# Nanobody mutations against a BrnT family toxin

Target, a BrnT family toxin from Hyphomicrobiales: MQHKYTWDEPKRVSNIEKHGIDFQDAVEVFSDPDALSFRSSAEHNEDRYLTIGRCNGRVITVVFTWRDEAIRLISARAARKEERQRYGP

Starting nanobody, numbered sequentially: QVQLQESGGGLVQAGGSLRLSCKASGIIVRSAPSTWYRQAPGKERELVALILPNGFTDTVDSVKGRFTISRDNVQNTVYLEMNNLKPEDTAVYYCNALIFRTSAAYWGQGTQVTVSS

Predicted structure:
Amino acid sequence: MQHKYTWDEPKRVSNIEKHGIDFQDAVEVFSDPDALSFRSSAEHNEDRYLTIGRCNGRVITVVFTWRDEAIRLISARAARKEERQRYGP
Amino acid sequence: QVQLQESGGGLVQAGGSLRLSCKASGIIVRSAPSTWYRQAPGKERELVALILPNGFTDTVDSVKGRFTISRDNVQNTVYLEMNNLKPEDTAVYYCNALIFRTSAAYWGQGTQVTVSS
Repeated sequence: MQHKYTWDEPKRVSNIEKHGIDFQDAVEVFSDPDALSFRSSAEHNEDRYLTIGRCNGRVITVVFTWRDEAIRLISARAARKEERQRYGP
Repeated sequence: QVQLQESGGGLVQAGGSLRLSCKASGIIVRSAPSTWYRQAPGKERELVALILPNGFTDTVDSVKGRFTISRDNVQNTVYLEMNNLKPEDTAVYYCNALIFRTSAAYWGQGTQVTVSS
């Protein structure tokens, strides 16, 4: 049984540079019982999911897919205003 | 020590229903993403349904509307309710849970579901 949280390593590095969020930390949202999760309604060729949750004291948005028995992180960014409002204070 | 134990499988006629259980010990199911997978003879193991700690669920298109994943945090058990079963649902069903930060996954031993026409 190997890693169940996976990502593209160059994308992990660029995500830190662009958003200040490391995928290794971002997986914390999947343990947040108050997180909000959605299936992407605009993408039917590959199921993508979005989770709005807490990571290191702030609310972030993680885009991921479920593939090959793993949660594969695609991107992680600070939550937008509308997303924070939906998550709550 | 983490253990997952599937139960509830069996032989059922097409159109019938079964409820699978995945009893966990050594892990709190409320705190871990959990999934049901199945593997039919001669095929690759495939995702069937998922549930996240926040209560979000999804099922694959081939079982949507027929299968429901759920969780009982008091009993520390994940369920798969299967309705309107079809012969193509015949498979060994496995539950799986992911532990935060260790990237470890834990699998049960599986439970056989056989749907006769």

All structures and binding effects here were computed, not measured, and may be mistaken.

## Mutant 1

The nanobody received p.Pro33Ile in CDR1, plus p.Phe56Ile and p.Asp58Ile in CDR2. Pro33 had touched target Ile71, Phe56 had covered target Ser37, Phe38 and Tyr49, and Asp58 had bonded to target Arg39 and Tyr49. Predicted binding was far weaker than the start's. No reliable pose emerged, possibly because isoleucine offered neither a flat ring nor a salt bridge.

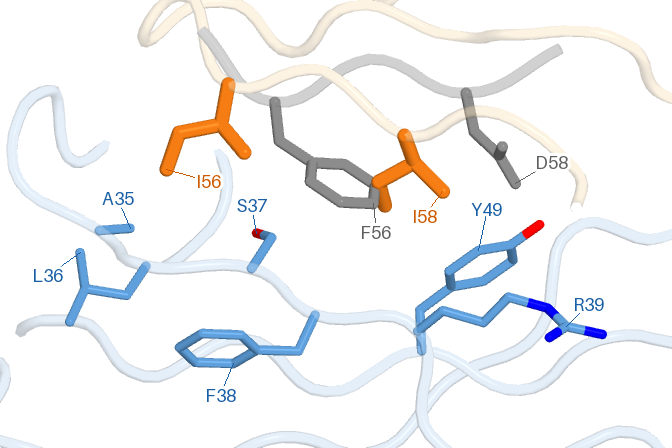
Mutations p.Phe56Ile and p.Asp58Ile near target Ser37, Arg39 and Tyr49, with old side chains gray, new ones orange and target residues blue. Throughout, dashed lines are the polar contacts of just the one model drawn; the discussion ignores those that don't recur across predictions.

## Mutant 2

This mutant combined p.Pro33Met, p.Asp58Gly and p.Phe100Met, the last replacing a CDR3 ring that lay against target Val27, Glu28 and Ser31. It underperformed badly in silico. Its placement was uncertain, but glycine could not have kept the salt bridge to target Arg39.

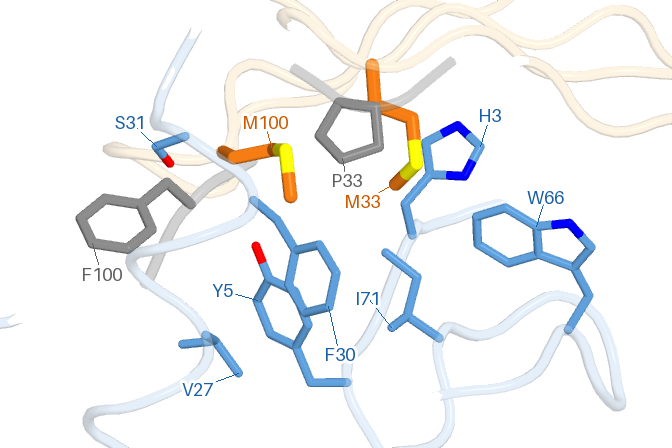
Mutations p.Phe100Met and p.Pro33Met with target Val27, Ser31 and Ile71.

## Mutant 3

Alongside p.Pro33Val came p.Leu98Arg and p.Ala105Gly in CDR3. Leu98 had nestled against target Lys4, Tyr5 and Ile71, while Ala105 only grazed the target's N-terminus. The result was far inferior by the score, with no dependable pose. Arginine may have suited this largely nonpolar patch beside a lysine poorly.

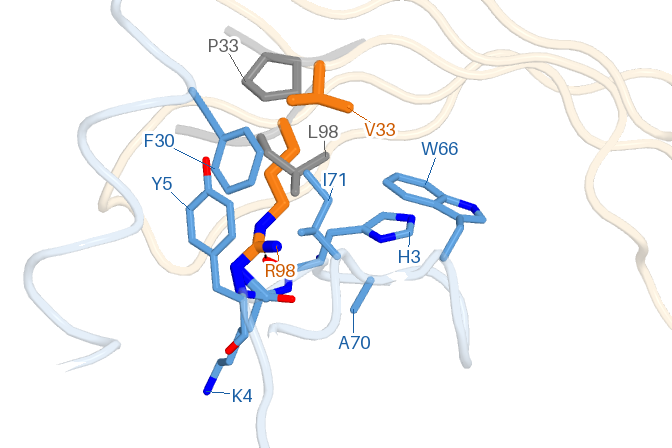
Mutations p.Leu98Arg and p.Pro33Val with target Lys4, Tyr5 and Ile71.

## Mutant 4

Here p.Pro33Ile accompanied p.Leu50Ser and p.Leu52Gly in CDR2. Leu50 had rested on target Trp66, and Leu52 had brushed target Phe64 and its neighbors. Predicted binding fell sharply. The complex was unresolved, perhaps because removing both leucines stripped away hydrophobic surface and loosened the loop.

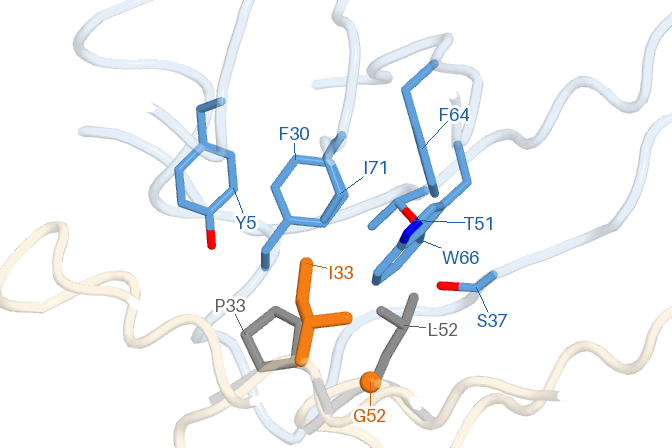
Mutations p.Pro33Ile and p.Leu52Gly, overlaid on the starting pose near target Phe64, Trp66 and Ile71.

## Mutant 5

The mutations were p.Leu52Arg, p.Phe56Leu and p.Ala104Glu. Of the old residues, only Phe56 had made substantial contact, and Ala104 just reached target Lys4. This mutant greatly underperformed in silico and had no convincing pose. Losing the ring beside target Tyr49, or burying a charge at 52, could have been responsible.

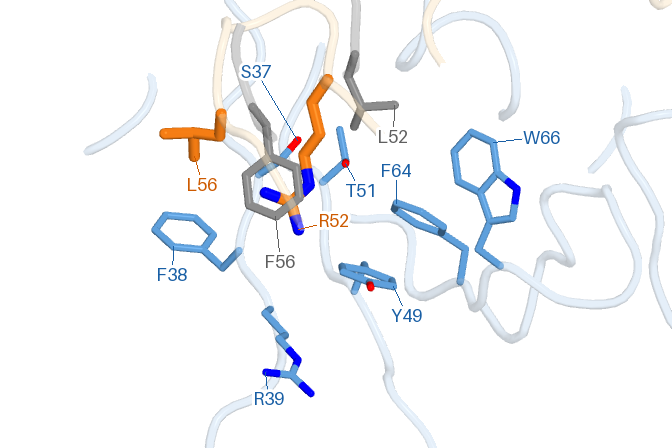
Mutations p.Leu52Arg and p.Phe56Leu, overlaid on the starting pose near target Tyr49 and Phe64.

## Mutant 6

Next came p.Thr35Tyr, p.Phe56Asn and p.Ala105Ser. Thr35, in CDR1, had sat against target Trp66. Predicted binding was much weaker, and no trustworthy arrangement appeared. Tyrosine might have crowded the tryptophan, while asparagine lacked Phe56's broad nonpolar face.

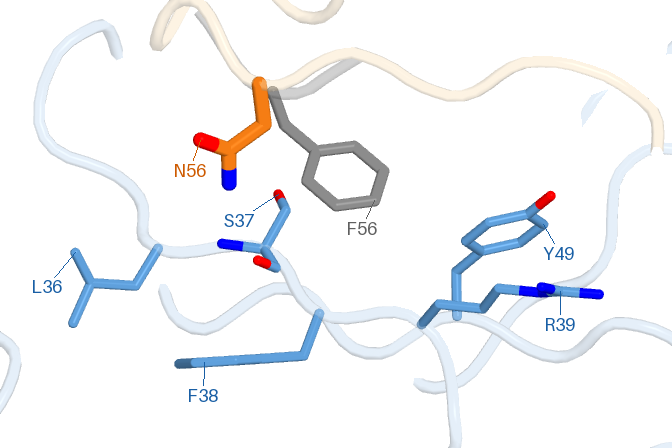
Mutation p.Phe56Asn, overlaid on the starting pose near target Ser37, Phe38 and Tyr49.

## Mutant 7

With p.Leu50Val, p.Leu52Pro and p.Leu98Phe, the leucines facing target Trp66, Phe64 and Ile71 all changed. The mutant was markedly inferior by the score. Without a reliable pose the cause stayed open, though proline could have distorted CDR2 whatever phenylalanine contributed.

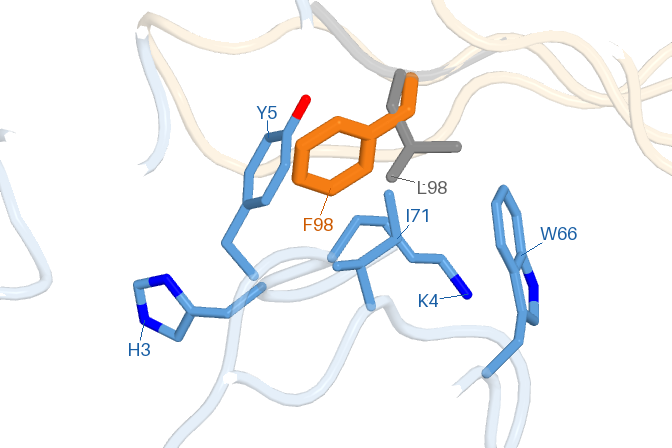
Mutation p.Leu98Phe, overlaid on the starting pose near target Lys4, Tyr5 and Ile71.

## Mutant 8

CDR3 received p.Leu98Trp and p.Ser103Asp. Leu98 had contacted target Lys4, Tyr5 and Ile71, and Ser103 had only skimmed target Gln2, His3 and Lys4. Predicted binding was far stronger, making this the current lead, with both mutations carried forward.

Trp98 kept leucine's partners and added target Ala70. Asp103 hydrogen-bonded to target His3 and the backbone of Lys4 and Tyr5. Contacts with target Trp66 shifted from nanobody Thr35 and Tyr37 to Asp58 and Val60. The larger ring probably filled the patch better while the carboxylate secured the target's N-terminal segment, though their contributions were not separated.

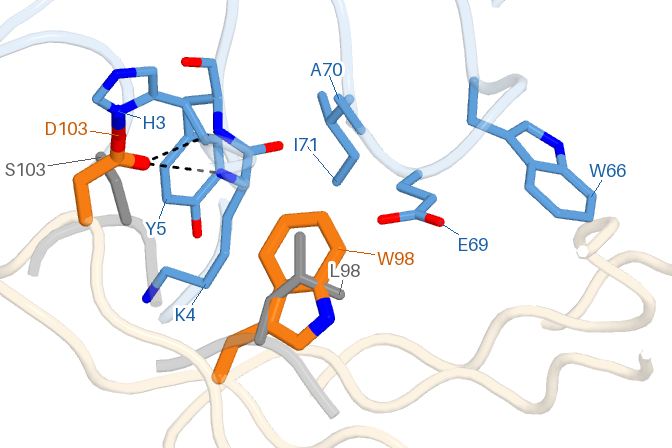
Mutations p.Leu98Trp and p.Ser103Asp with target His3, Lys4, Tyr5, Ala70 and Ile71.

## Mutant 9

The current lead received p.Leu50Met, p.Leu52Val and p.Ala105Asn, at positions touching target Trp66, Phe30 and Lys4, respectively. The mutant underperformed heavily in silico. No pose was dependable, and since CDR2 stayed hydrophobic, side-chain shape may have mattered.

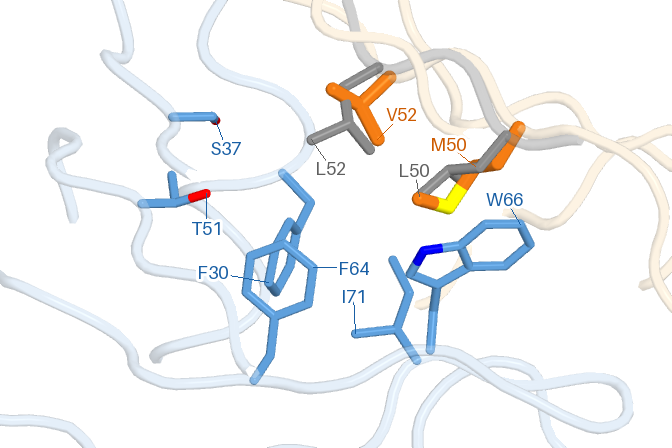
Mutations p.Leu52Val and p.Leu50Met, overlaid on the current lead's pose near target Phe30 and Trp66.

## Mutant 10

This mutant carried p.Trp98Leu, p.Thr102Ser and p.Asp103Gly. All three old residues had engaged the target's N-terminal segment, Thr102 through a backbone hydrogen bond to Lys4. Predicted binding was far weaker. Leu98 no longer reached target Ala70, Ser102 merely brushed target His3, and Gly103 bonded only backbone to backbone with target Lys4. CDR3 had apparently lost both packing and polar anchoring.

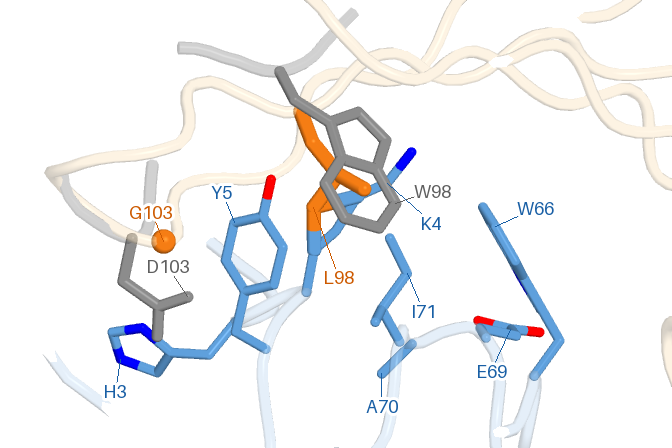
Mutations p.Trp98Leu and p.Asp103Gly with target His3, Lys4, Tyr5 and Ala70.

## Mutant 11

Mutations p.Leu50Pro and p.Leu52Ile changed the contacts with target Trp66 and Phe30, while p.Asp103Asn neutralized the partner of target His3. The outcome was far inferior by the score, with no settled pose. Proline may have disrupted the nanobody's strand, so the value of the charge at 103 remained unclear.

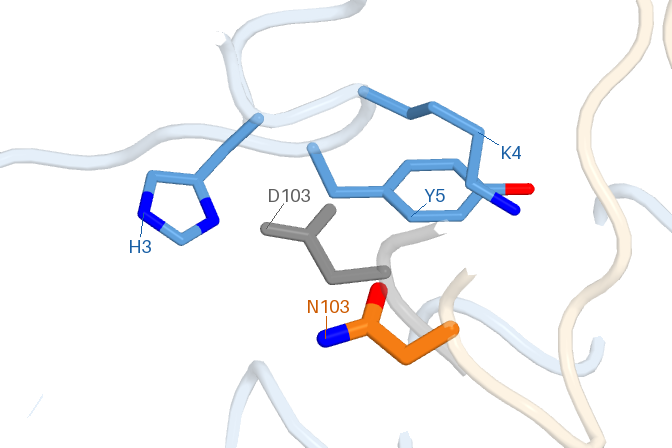
Mutation p.Asp103Asn, overlaid on the current lead's pose near target His3, Lys4 and Tyr5.

## Mutant 12

The mutations were p.Pro53Ile, p.Thr59Met and p.Ala104Tyr. Pro53 had leaned on target Phe30 and Ser31, Thr59 had grazed target Trp66, and Ala104 had made a backbone hydrogen bond to target Lys4. The mutant underperformed in silico. Ile53 kept only target Ser31, Met59 skimmed target Arg39, and Tyr104 moved to target Met1. Nanobody Leu52 also left target Phe30, so the bulkier residues may have shifted the fit.

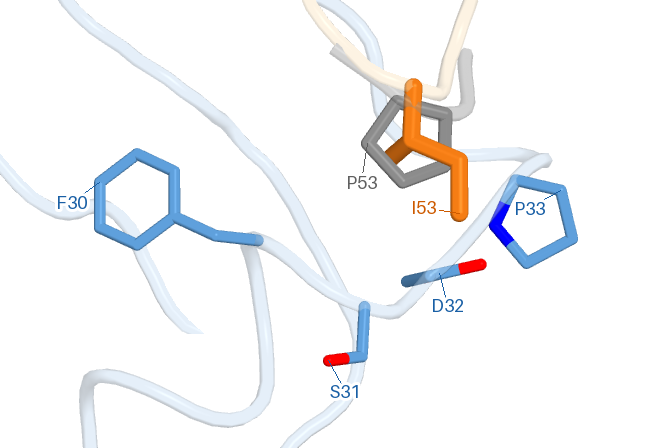
Mutation p.Pro53Ile with target Phe30, Ser31 and Pro33.

## Mutant 13

Here p.Trp98Leu and p.Asp103Gly were paired with p.Ala104Val, all at positions contacting target Lys4. Predicted binding dropped steeply. Leu98 missed target Ala70 and Ile71, Gly103 had only a backbone bond to target Lys4, and Val104 touched target Met1. Together with mutant 10, this suggested that the Trp98 and Asp103 pair mattered.

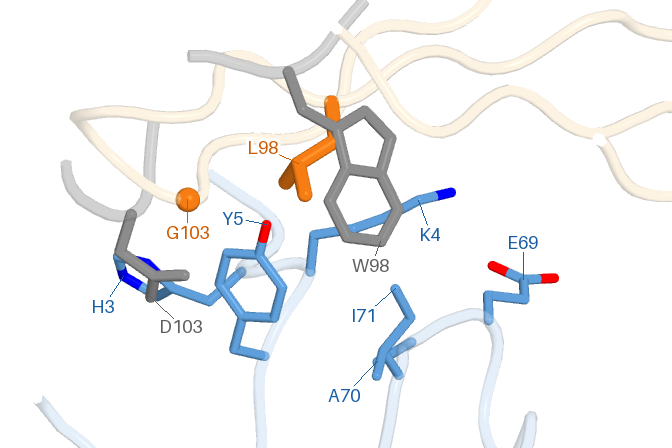
Mutations p.Trp98Leu and p.Asp103Gly with target Lys4, Tyr5, Ala70 and Ile71.

## Mutant 14

CDR2 received p.Pro53Ala, p.Phe56Ile and p.Asp58Gly. Pro53 had met target Phe30 and Ser31, Phe56 had covered target Ser37, Phe38 and Tyr49, and Asp58 had hydrogen-bonded to target Tyr49 and Trp66. The mutant was greatly inferior by the score and could not be placed reliably. The smaller side chains probably left too little to grip the target's sheet.

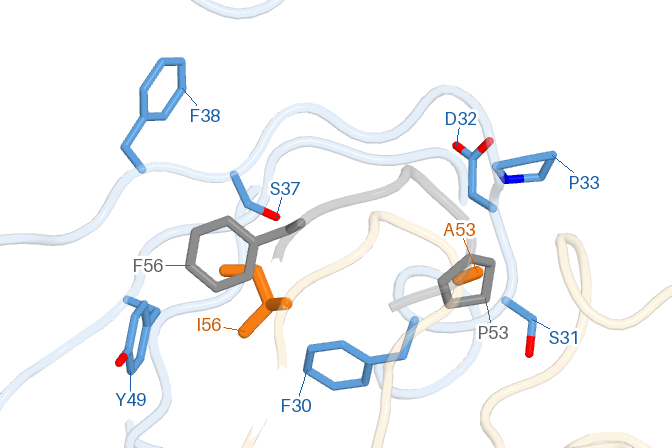
Mutations p.Phe56Ile and p.Pro53Ala with target Phe30, Ser31, Phe38 and Tyr49.

## Mutant 15

Mutations p.Phe100Pro and p.Ala105Ser replaced residues lying against target Ser31 and Lys4, respectively. Predicted binding was weaker. Pro100 touched target Phe30 as well as Ser31, but Ser105 only grazed target Gln2. Losing alanine's packing on the lysine was one plausible cost.

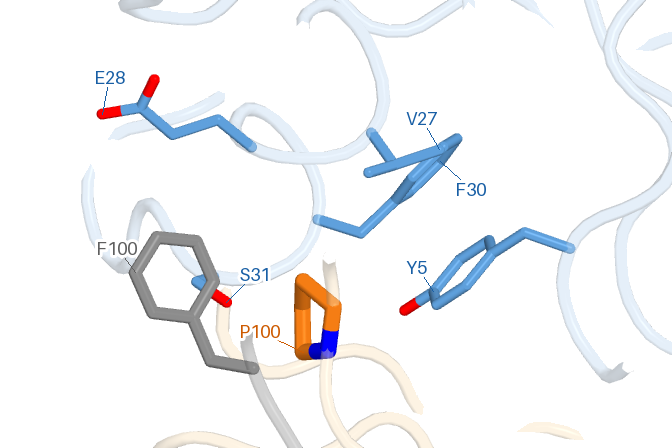
Mutation p.Phe100Pro with target Tyr5, Phe30 and Ser31.

## Mutant 16

This mutant paired p.Ser31Thr in CDR1 with p.Phe100Thr. Both old residues had met the target's own Ser31, the serine through a backbone hydrogen bond. It underperformed in silico. Thr31 lost that bond, while Thr100 hydrogen-bonded to target Tyr5 and Ser31 and touched Val27. These contacts did not clearly explain the decline.

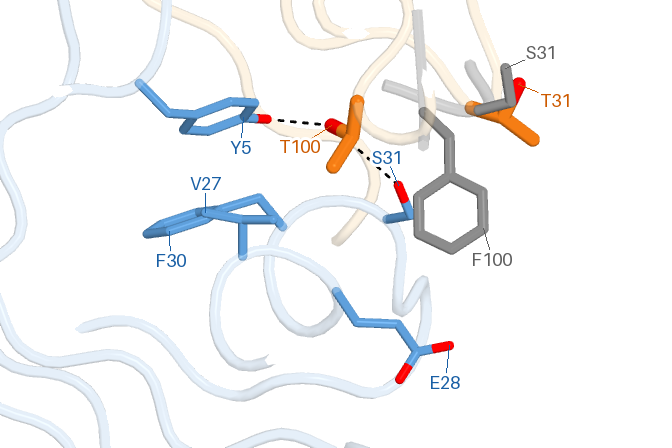
Mutations p.Phe100Thr and p.Ser31Thr with target Tyr5, Val27 and Ser31.

## Mutant 17

CDR3 received p.Phe100Val, p.Ala104Val and p.Ala105Gly. Phe100 had touched target Ser31, and both alanines target Lys4. The result was inferior by the score. Val100 nestled among target Tyr5, Val27, Phe30 and Ser31, but positions 104 and 105 let go of the lysine, which may have outweighed that packing.

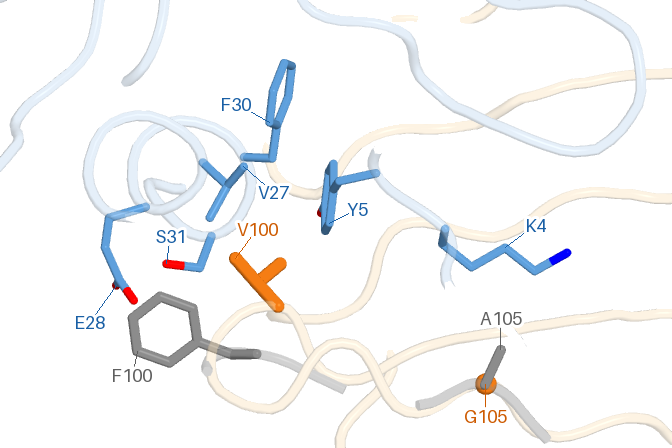
Mutations p.Phe100Val and p.Ala105Gly with target Lys4, Tyr5, Val27 and Phe30.

## Mutant 18

Each CDR changed, through p.Pro33Ile, p.Pro53Val and p.Phe100Pro. In the current lead, Pro33 had only brushed target Tyr5, Phe30 and Ile71, Pro53 had contacted target Phe30 and Ser31, and Phe100 target Ser31. The mutant outperformed the current lead in silico, and all three mutations were kept.

Ile33 settled against target Trp66 and Val53 against target Pro33. Pro100 touched target Phe30 and made a backbone hydrogen bond to target Tyr5. Nanobody Thr35, Tyr37 and Trp98 also engaged target Trp66, so fuller enclosure of that ring may have helped. Ile33 and Pro100 had both appeared in losing mutants, suggesting that their value depended on the accompanying changes.

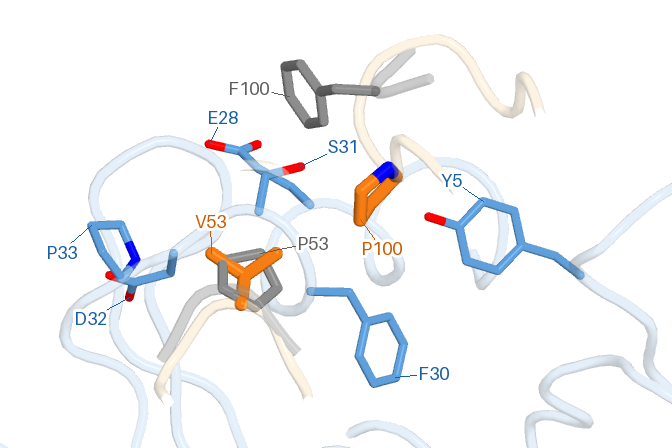
Mutations p.Pro53Val and p.Phe100Pro with target Tyr5, Phe30 and Pro33.

## What the predictions favored

Mutant 18 was the best overall, with a confidently modelled interface and far stronger predicted binding than the start. It carried p.Pro33Ile, p.Pro53Val, p.Leu98Trp, p.Phe100Pro and p.Ser103Asp.

Final nanobody: QVQLQESGGGLVQAGGSLRLSCKASGIIVRSAISTWYRQAPGKERELVALILVNGFTDTVDSVKGRFTISRDNVQNTVYLEMNNLKPEDTAVYYCNAWIPRTDAAYWGQGTQVTVSS

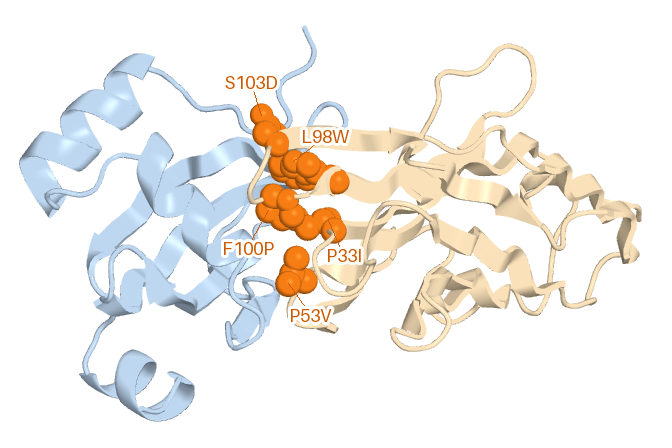
The final complex, with the target pale blue, the nanobody pale orange and side chains differing from the start as orange spheres.

The predictions favored surrounding target Trp66 with nanobody Ile33, Thr35, Leu47, Leu50 and Trp98, plus a hydrogen bond from Tyr37. Along the target's sheet, they favored a polar Asn54 bonding to target Ala35 and Ser37, an aromatic Phe56 against target Phe38 and Tyr49, and an acidic Asp58 facing target Arg39. Framework Asp61 and Arg45 added salt bridges to target Arg39 and Glu69, respectively.

Near the target's N-terminus, the large Trp98 and acidic Asp103 accompanied the biggest predicted gain, although Asp103 finally just packed against target Tyr5. Compact, nonpolar Val53 and Pro100 suited target Pro33 and Phe30 when combined with Ile33.

The predictions argued against removing Trp98 and Asp103 together, and against replacing Leu50, Leu52, Phe56, Asp58, Ala104 or Ala105. Every mutant that did so lost ground, but each carried several mutations, so no single position was shown to be essential.